# Side-chain swaps in a minibinder against an SRPBCC domain-containing protein

The target is an SRPBCC domain-containing protein from an unclassified Mucilaginibacter.

Target sequence: MKEQYSISINAPRKKVWETLWGETTYTQWTAPFCEGSKAVTDWQEGSKVLFTDREDRGMIAVIARCIPYEYMSFKMLGELVNGIEDFTSENARKIAGAFENYTLTPEGDKTLLVINLTGMNMDKGIMDYLAAAWPKALEALKLIAEE

Starting binder: MSEYERLFSPEDLEEIRAAAEKVKKYGGPPNYLPAQYEYNKLKALLKKLAGSSTADEKIDKMAEYFLAKAVAE

Folding the sequences together gives this model.
């Protein structure tokens, strides 16, 4: 499945990038998805990322590409359940090989952020639910980045 | 009241509501799979309560309805 979301943010790409991947600001803008969400990583291309909640559940990804201030690509690998990494279960395989890609393009003094999700094999009802959360998270990101 | 709600007793509807609320707890980037896991449990519950012969397509429509209803509440 393919999903795309976009938002125009009245801030330069550097500020938007720092808001997206900042330790405190990441948890703030992603709160509409999950209160207390974190990304545990060194933010380097090729490195593992653990996207976790407060209960050590979430997703395992690798940073497939990182072009500072322009592009961030996460390739999903598996599931984290109670701190245990799972790459082979039916649930893990629903997202294995999926991509979550962030593209920042300048629009004068503004930034166009485009997010592309590809390769997820989840039920339509869940995808519809998640699609409703994305606009809320992006509005939160916009507000934070514009301050 | 929807046609789906008329299929279930008040006790069953409360159980369905509780299952839908667990799905609602999750969303977005860090929790795609926990949400899918809880959604699978909601569908299994619906199949149990509606009868094992119920078509998968109808179970899917019911799950979509009850999750959307929980979100609106």

All structures and binding effects described here come from computation, not experiment.

Round 1. The binder receives p.Tyr26Phe/p.Tyr32His. Tyr26, in helix 1, only grazes the target, while Tyr32, in helix 2, lies among target Met59, Met120, Met122 and Leu130 and hydrogen-bonds to Glu100. The pair is predicted to be harmful. No reliable binding mode emerges, but histidine may be too small and polar for that greasy pocket.

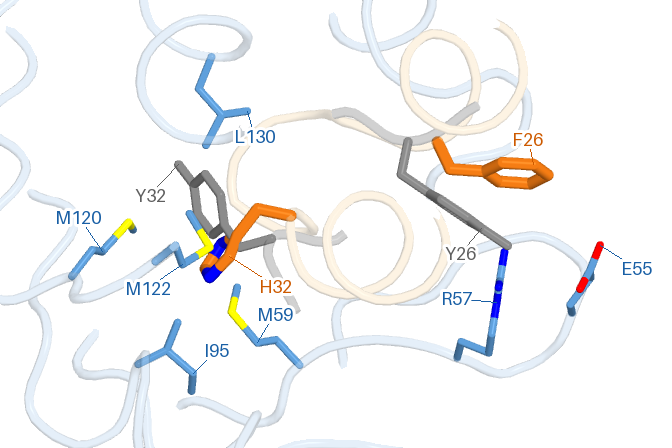
Binder p.Tyr26Phe/p.Tyr32His near target Arg57, Met59 and Met120, with old side chains gray, new ones orange and target residues blue. Here and below, any dashes link polar atoms that lie close in one sampled model; a bond that most other predictions lack is treated as absent in the text.

Round 2. In p.Tyr26His/p.Asn31Met/p.Glu64Asp, loop residue Asn31 starts against target Cys34, while binder Tyr26 and Glu64 (helix 3) make only glancing contact. The predicted effect is harmful. The modelled complex is too uncertain to show why.

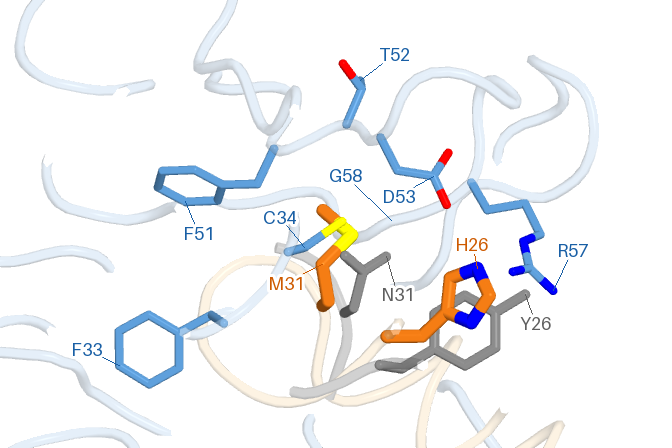
Binder p.Tyr26His/p.Asn31Met near target Phe33, Cys34 and Arg57.

Round 3. Next comes p.Pro30His/p.Tyr37Arg. Loop residue Pro30 rests on target Phe51, and Tyr37, in helix 2, brushes target Asn91. Predicted to be very helpful, this pair becomes part of the working design. His30 keeps the Phe51 contact and hydrogen-bonds to the target's Tyr26, Glu100 and Tyr102, while Arg37 forms a salt bridge with target Glu79. Satisfying these polar groups probably explains the gain, though neither swap can be credited alone.

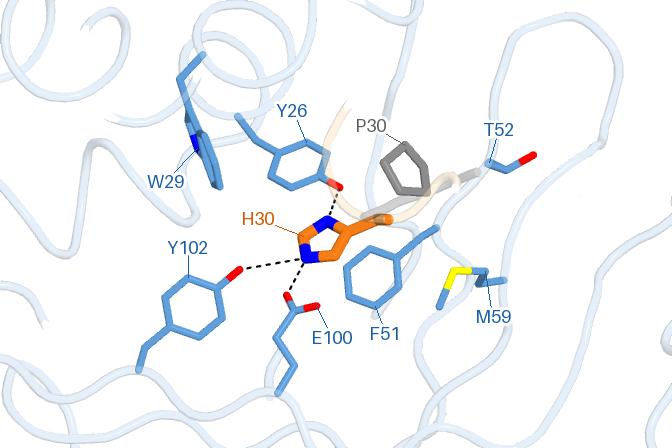
Binder p.Pro30His among target Tyr26, Phe51, Glu100 and Tyr102.

Round 4. The swaps p.Gly28Arg/p.Tyr32Arg/p.Glu64Asp replace a loop glycine near target Phe33, the tyrosine in the methionine-lined pocket and a glutamate near target Lys124. Together they are predicted to be very harmful. The binder has no convincing placement, perhaps because burying a charge at position 32 is costly.

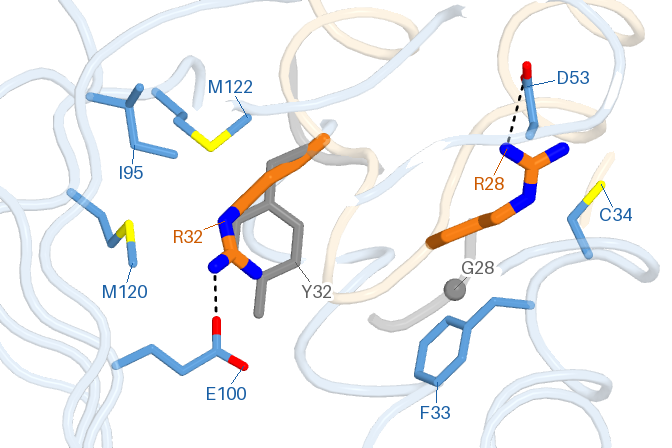
Binder p.Gly28Arg/p.Tyr32Arg near target Phe33, Glu100 and Met120.

Round 5. Before p.Gly27Asp/p.Gln36Glu, the loop backbone at Gly27 hydrogen-bonds to target Tyr129, and Gln36, in helix 2, bonds to both the backbone and side chain of target Asp123. This change is computed to be very harmful. Its contacts cannot be assigned, but glutamate lacks glutamine's donor group and would plausibly repel Asp123.

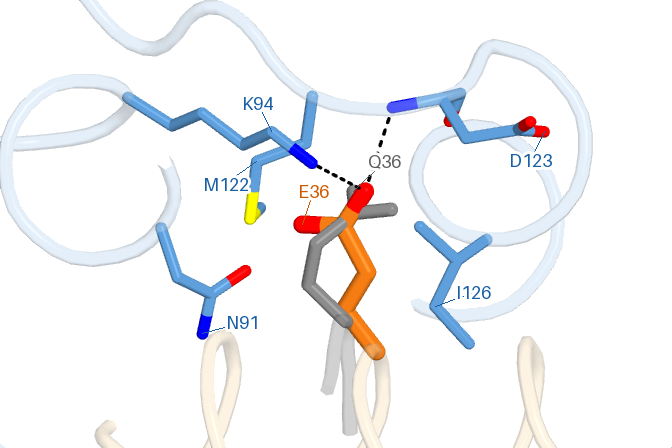
Binder p.Gln36Glu beside target Lys94 and Asp123.

Round 6. With p.Ala18Lys/p.Gly28Ile/p.Pro29Ile, the binder gives up Ala18 in helix 1, which has no steady partner, Gly28, which skims target Phe33, and Pro29, which touches target Trp29, Trp134 and Ala137. The set is predicted to be helpful, and all three swaps are kept. Ile28 reaches target Tyr129 and Leu130, Ile29 meets Thr30, Trp134 and Ala137, and Lys18 remains unengaged. Added hydrophobic packing by the loop is the likely reason.

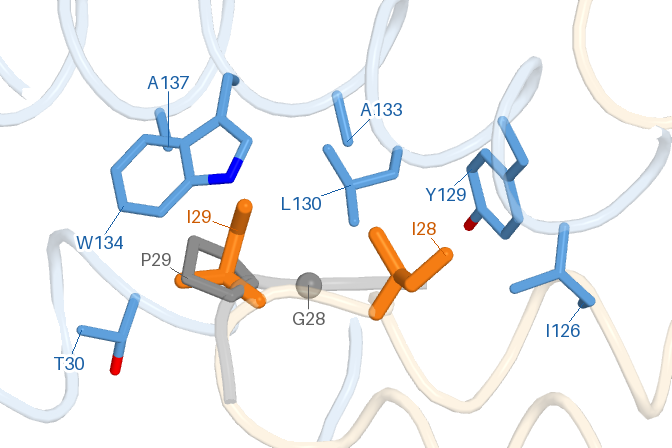
Binder p.Gly28Ile/p.Pro29Ile near target Tyr129, Leu130 and Trp134.

Round 7. This round tries p.Tyr26Met/p.Gly27Glu/p.Pro34Glu. Binder Tyr26 now hydrogen-bonds to target Arg57, Gly27 grazes target Tyr129, and Pro34, in helix 2, sits on target Arg57 and Gly58. The trio is predicted to be very harmful. Glu34 gains a salt bridge to Arg57, but Met26 loses hold of that residue and Glu27 finds no partner. The new ion pair apparently cannot repay the losses.

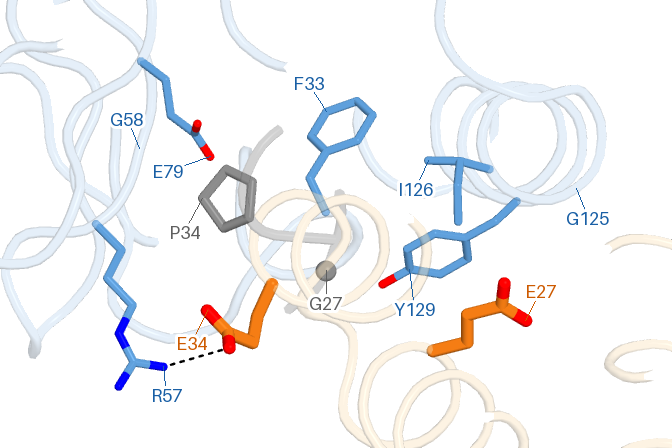
Binder p.Gly27Glu/p.Pro34Glu near target Arg57, Gly58 and Tyr129.

Round 8. On its own, p.Tyr26Trp replaces the ring that leans on and bonds to target Arg57. It is predicted to be harmless but no better, so it is not kept. Trp26 lies against target Asp53 and Arg57, and this packing may offset the missing hydrogen bond.

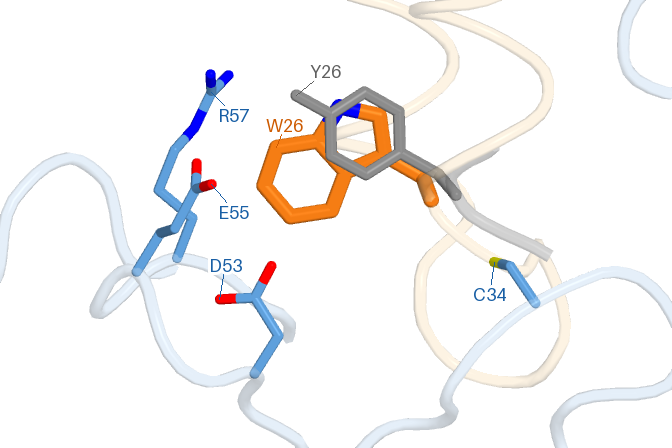
Binder p.Tyr26Trp beside target Asp53 and Arg57.

Round 9. Both residues changed by p.Ile28Glu/p.Leu67Tyr touch target Tyr129, Leu67 doing so from helix 3. The computed result is very harmful. Tyr67 keeps that contact and adds target Gly125 and Ile126, whereas Glu28 leaves Tyr129 and Leu130 for Ala31 and Cys34. A carboxylate probably suits that nonpolar patch poorly.

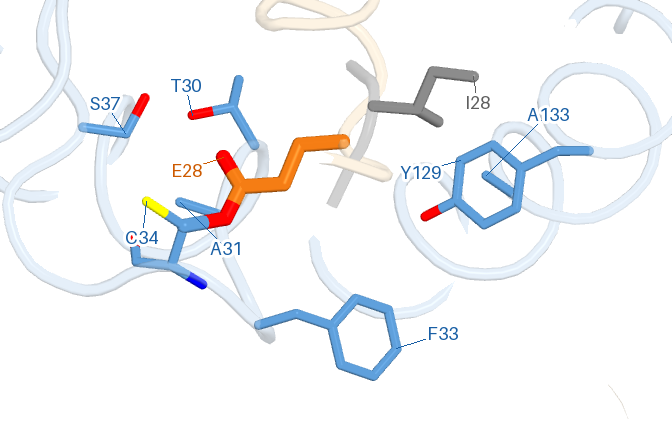
Binder p.Ile28Glu with target Ala31, Cys34 and Tyr129.

Round 10. The swap p.Leu33His alters a helix 2 leucine nestled among target residues including Met59, Ala92, Ile95 and Met122. It is predicted to be harmful. His33 adds a hydrogen bond to the Ala92 backbone but loses Met122, suggesting that nonpolar fit matters more here than an extra polar bond.

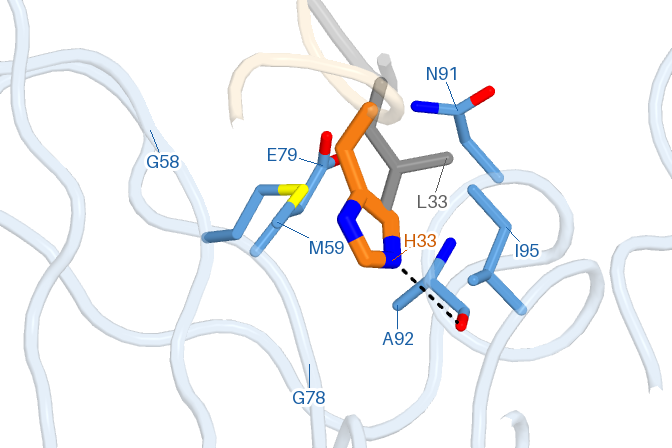
Binder p.Leu33His among target Met59, Ala92 and Ile95.

Round 11. In p.Tyr26Glu/p.Gln36Lys/p.Lys43Leu, binder Tyr26 starts on target Arg57, while Gln36 and Lys43, both in helix 2, hold target Asp123 through hydrogen bonds and a salt bridge. Predictions rate the combination very harmful. No trustworthy complex results, possibly because two partners of Asp123 change at once.

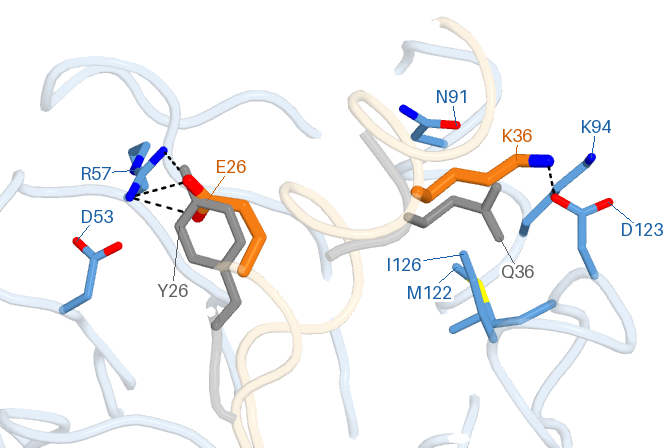
Binder p.Tyr26Glu/p.Gln36Lys near target Arg57, Lys94 and Asp123.

Round 12. Here p.Gln36Tyr changes only the glutamine that grips target Asp123. This is predicted to be very harmful. Tyr36 still bonds to the Asp123 side chain but not its backbone, and binder Leu33 loses its backbone bond to target Asn91. The bulky ring seems unable to reproduce the amide's geometry.

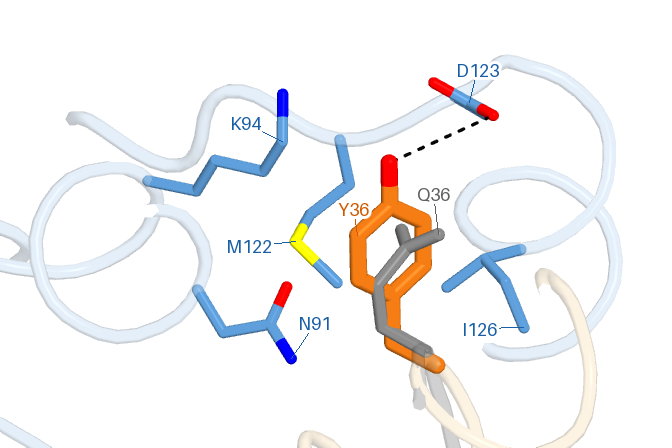
Binder p.Gln36Tyr beside target Asn91, Lys94 and Asp123.

Round 13. The pair p.Lys24Tyr/p.Val71Phe flanks target Tyr129, which bonds to the backbone of Lys24 in helix 1 and touches Val71 in helix 3. The change is predicted to be harmless, without benefit, and the working design stays. Both new rings contact Tyr129, and Phe71 reaches target Ala132. Binder Tyr26, however, loses its bond to target Arg57, which may cancel any gain.

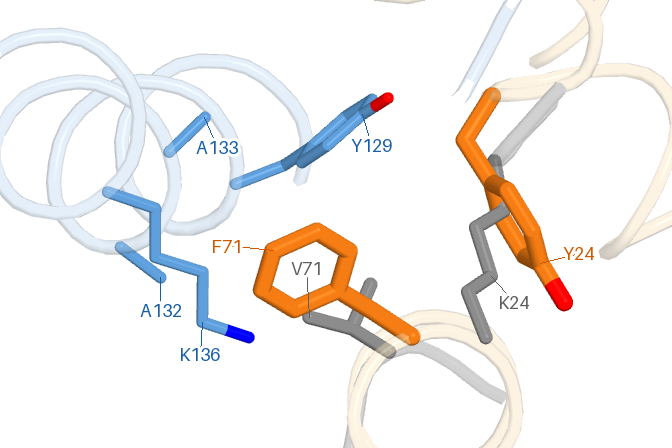
Binder p.Lys24Tyr/p.Val71Phe around target Tyr129 and Ala132.

Round 14. Before p.Val23Ala/p.Tyr26Arg/p.Tyr39Pro, Val23 in helix 1 scarcely reaches the target, binder Tyr26 holds target Arg57, and Tyr39 covers target Asp123, Gly125 and Ile126. A very harmful effect is predicted. The binding mode is unresolved, though proline could both disrupt helix 2 and uncover that surface.

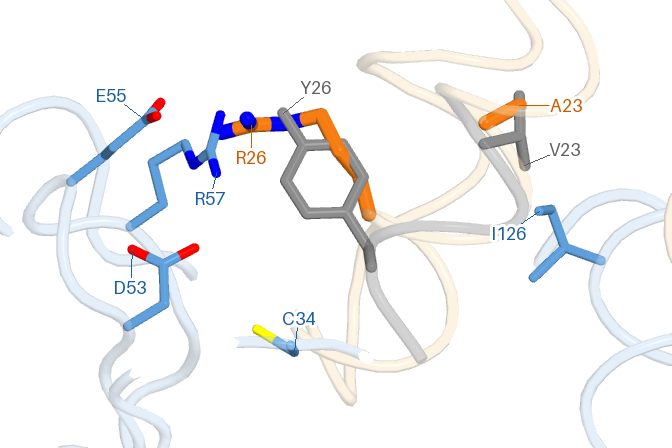
Binder p.Val23Ala/p.Tyr26Arg, overlaid on the working design's pose, near target Arg57 and Ile126.

Round 15. With p.Tyr26Gln, an amide replaces the ring bonded to target Arg57. The swap is predicted to be helpful and joins the working design. Gln26 hydrogen-bonds to both target Asp53 and Arg57, and binder Ile28 and Ile29 gain backbone-to-backbone bonds with target Phe33. Able to donate and accept hydrogen bonds, glutamine likely suits this mixed-charge site and lets the loop settle.

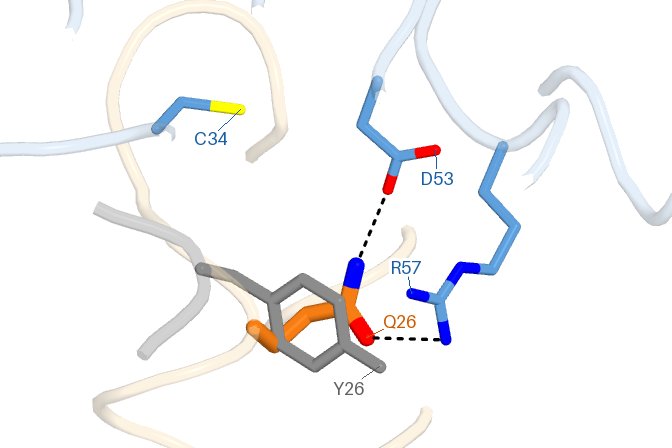
Binder p.Tyr26Gln beside target Cys34, Asp53 and Arg57.

Round 16. The swap p.Glu64Met removes a charge that lies against target Lys124 but also near the like-charged Asp128. The prediction is that it is harmful. Met64 still touches Lys124, while the bonds from binder Gln26 to target Asp53 and from Ile29 to target Phe33 disappear. Attraction to Lys124 may outweigh the repulsion, but local contacts do not explain those distant losses.

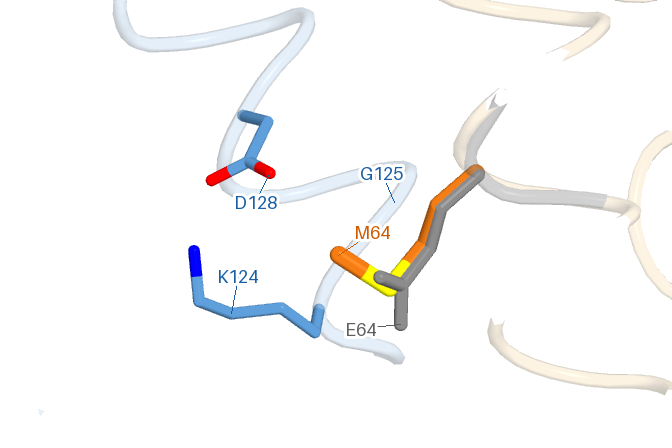
Binder p.Glu64Met near target Lys124 and Asp128.

Round 17. In p.Gln26Arg/p.Ile29Val, the outgoing glutamine bridges target Asp53 and Arg57, and the isoleucine contacts target Phe33, Ala133 and Trp134. The two swaps are predicted to be very harmful. Arg26 forms salt bridges with target Asp53 and Glu55 but crowds the positive Arg57, while Val29 keeps Trp134 and loses Phe33 and Ala133. Repulsion, a looser loop or both could be responsible.

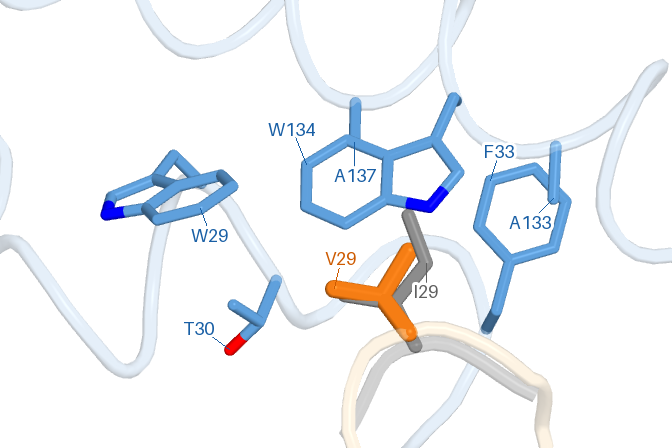
Binder p.Ile29Val near target Phe33, Ala133 and Trp134.

Round 18. The set p.Lys24Glu/p.Gln26Glu/p.Ile29Val alters those same two residues plus Lys24, whose backbone bonds to target Tyr129. It is computed to be very harmful. No dependable structure shows why, though Glu26 might repel target Asp53 and valine offers less packing surface.

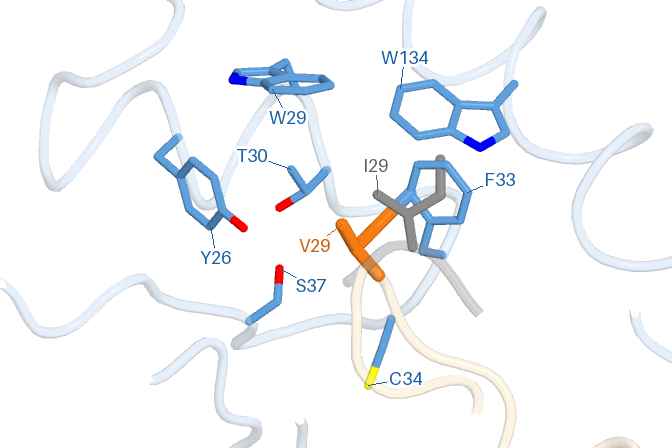
Binder p.Ile29Val near target Thr30, Phe33 and Trp134.

The best design overall is the one from round 15, carrying p.Ala18Lys/p.Tyr26Gln/p.Gly28Ile/p.Pro29Ile/p.Pro30His/p.Tyr37Arg. Its interface is confidently modelled, and it is predicted to bind far better than the starting design.

Final binder: MSEYERLFSPEDLEEIRKAAEKVKKQGIIHNYLPAQREYNKLKALLKKLAGSSTADEKIDKMAEYFLAKAVAE

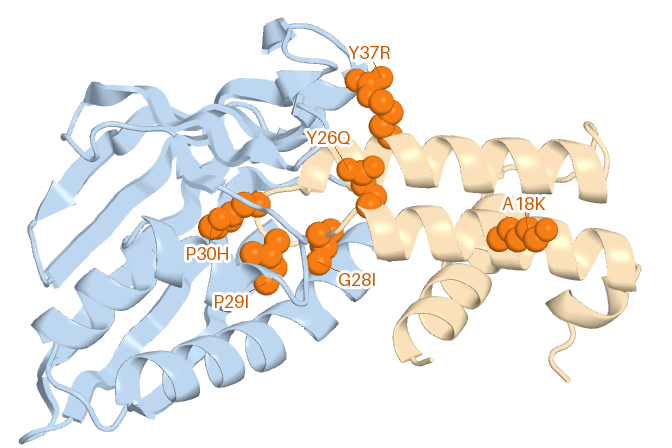
The final complex, with the target pale blue, the binder pale orange and side chains that differ from the start as orange spheres.

Against this target, the predictions favor an interface carried by binder position 26, the following loop and helix 2. Nonpolar patches take hydrophobic side chains: Ile28 on target Tyr129 and Leu130, Ile29 on target Phe33 and Trp134, and Tyr32 and Leu33 among the methionines. Polar sites take closely matched partners: Gln26 for target Asp53 and Arg57, His30 for target Tyr26, Glu100 and Tyr102, Arg37 for target Glu79, and Gln36 with Lys43 for target Asp123.

Single swaps argue against histidine at binder position 33, tyrosine at 36 and methionine at 64, while larger aromatics at 24, 26 and 71 bring no predicted gain. Charges at 26, 27, 28, 32 or 36 and valine at 29 also look unfavorable, although they appear only in combinations. A new salt bridge or hydrogen bond seems worthwhile mainly when the surrounding packing and backbone bonds survive.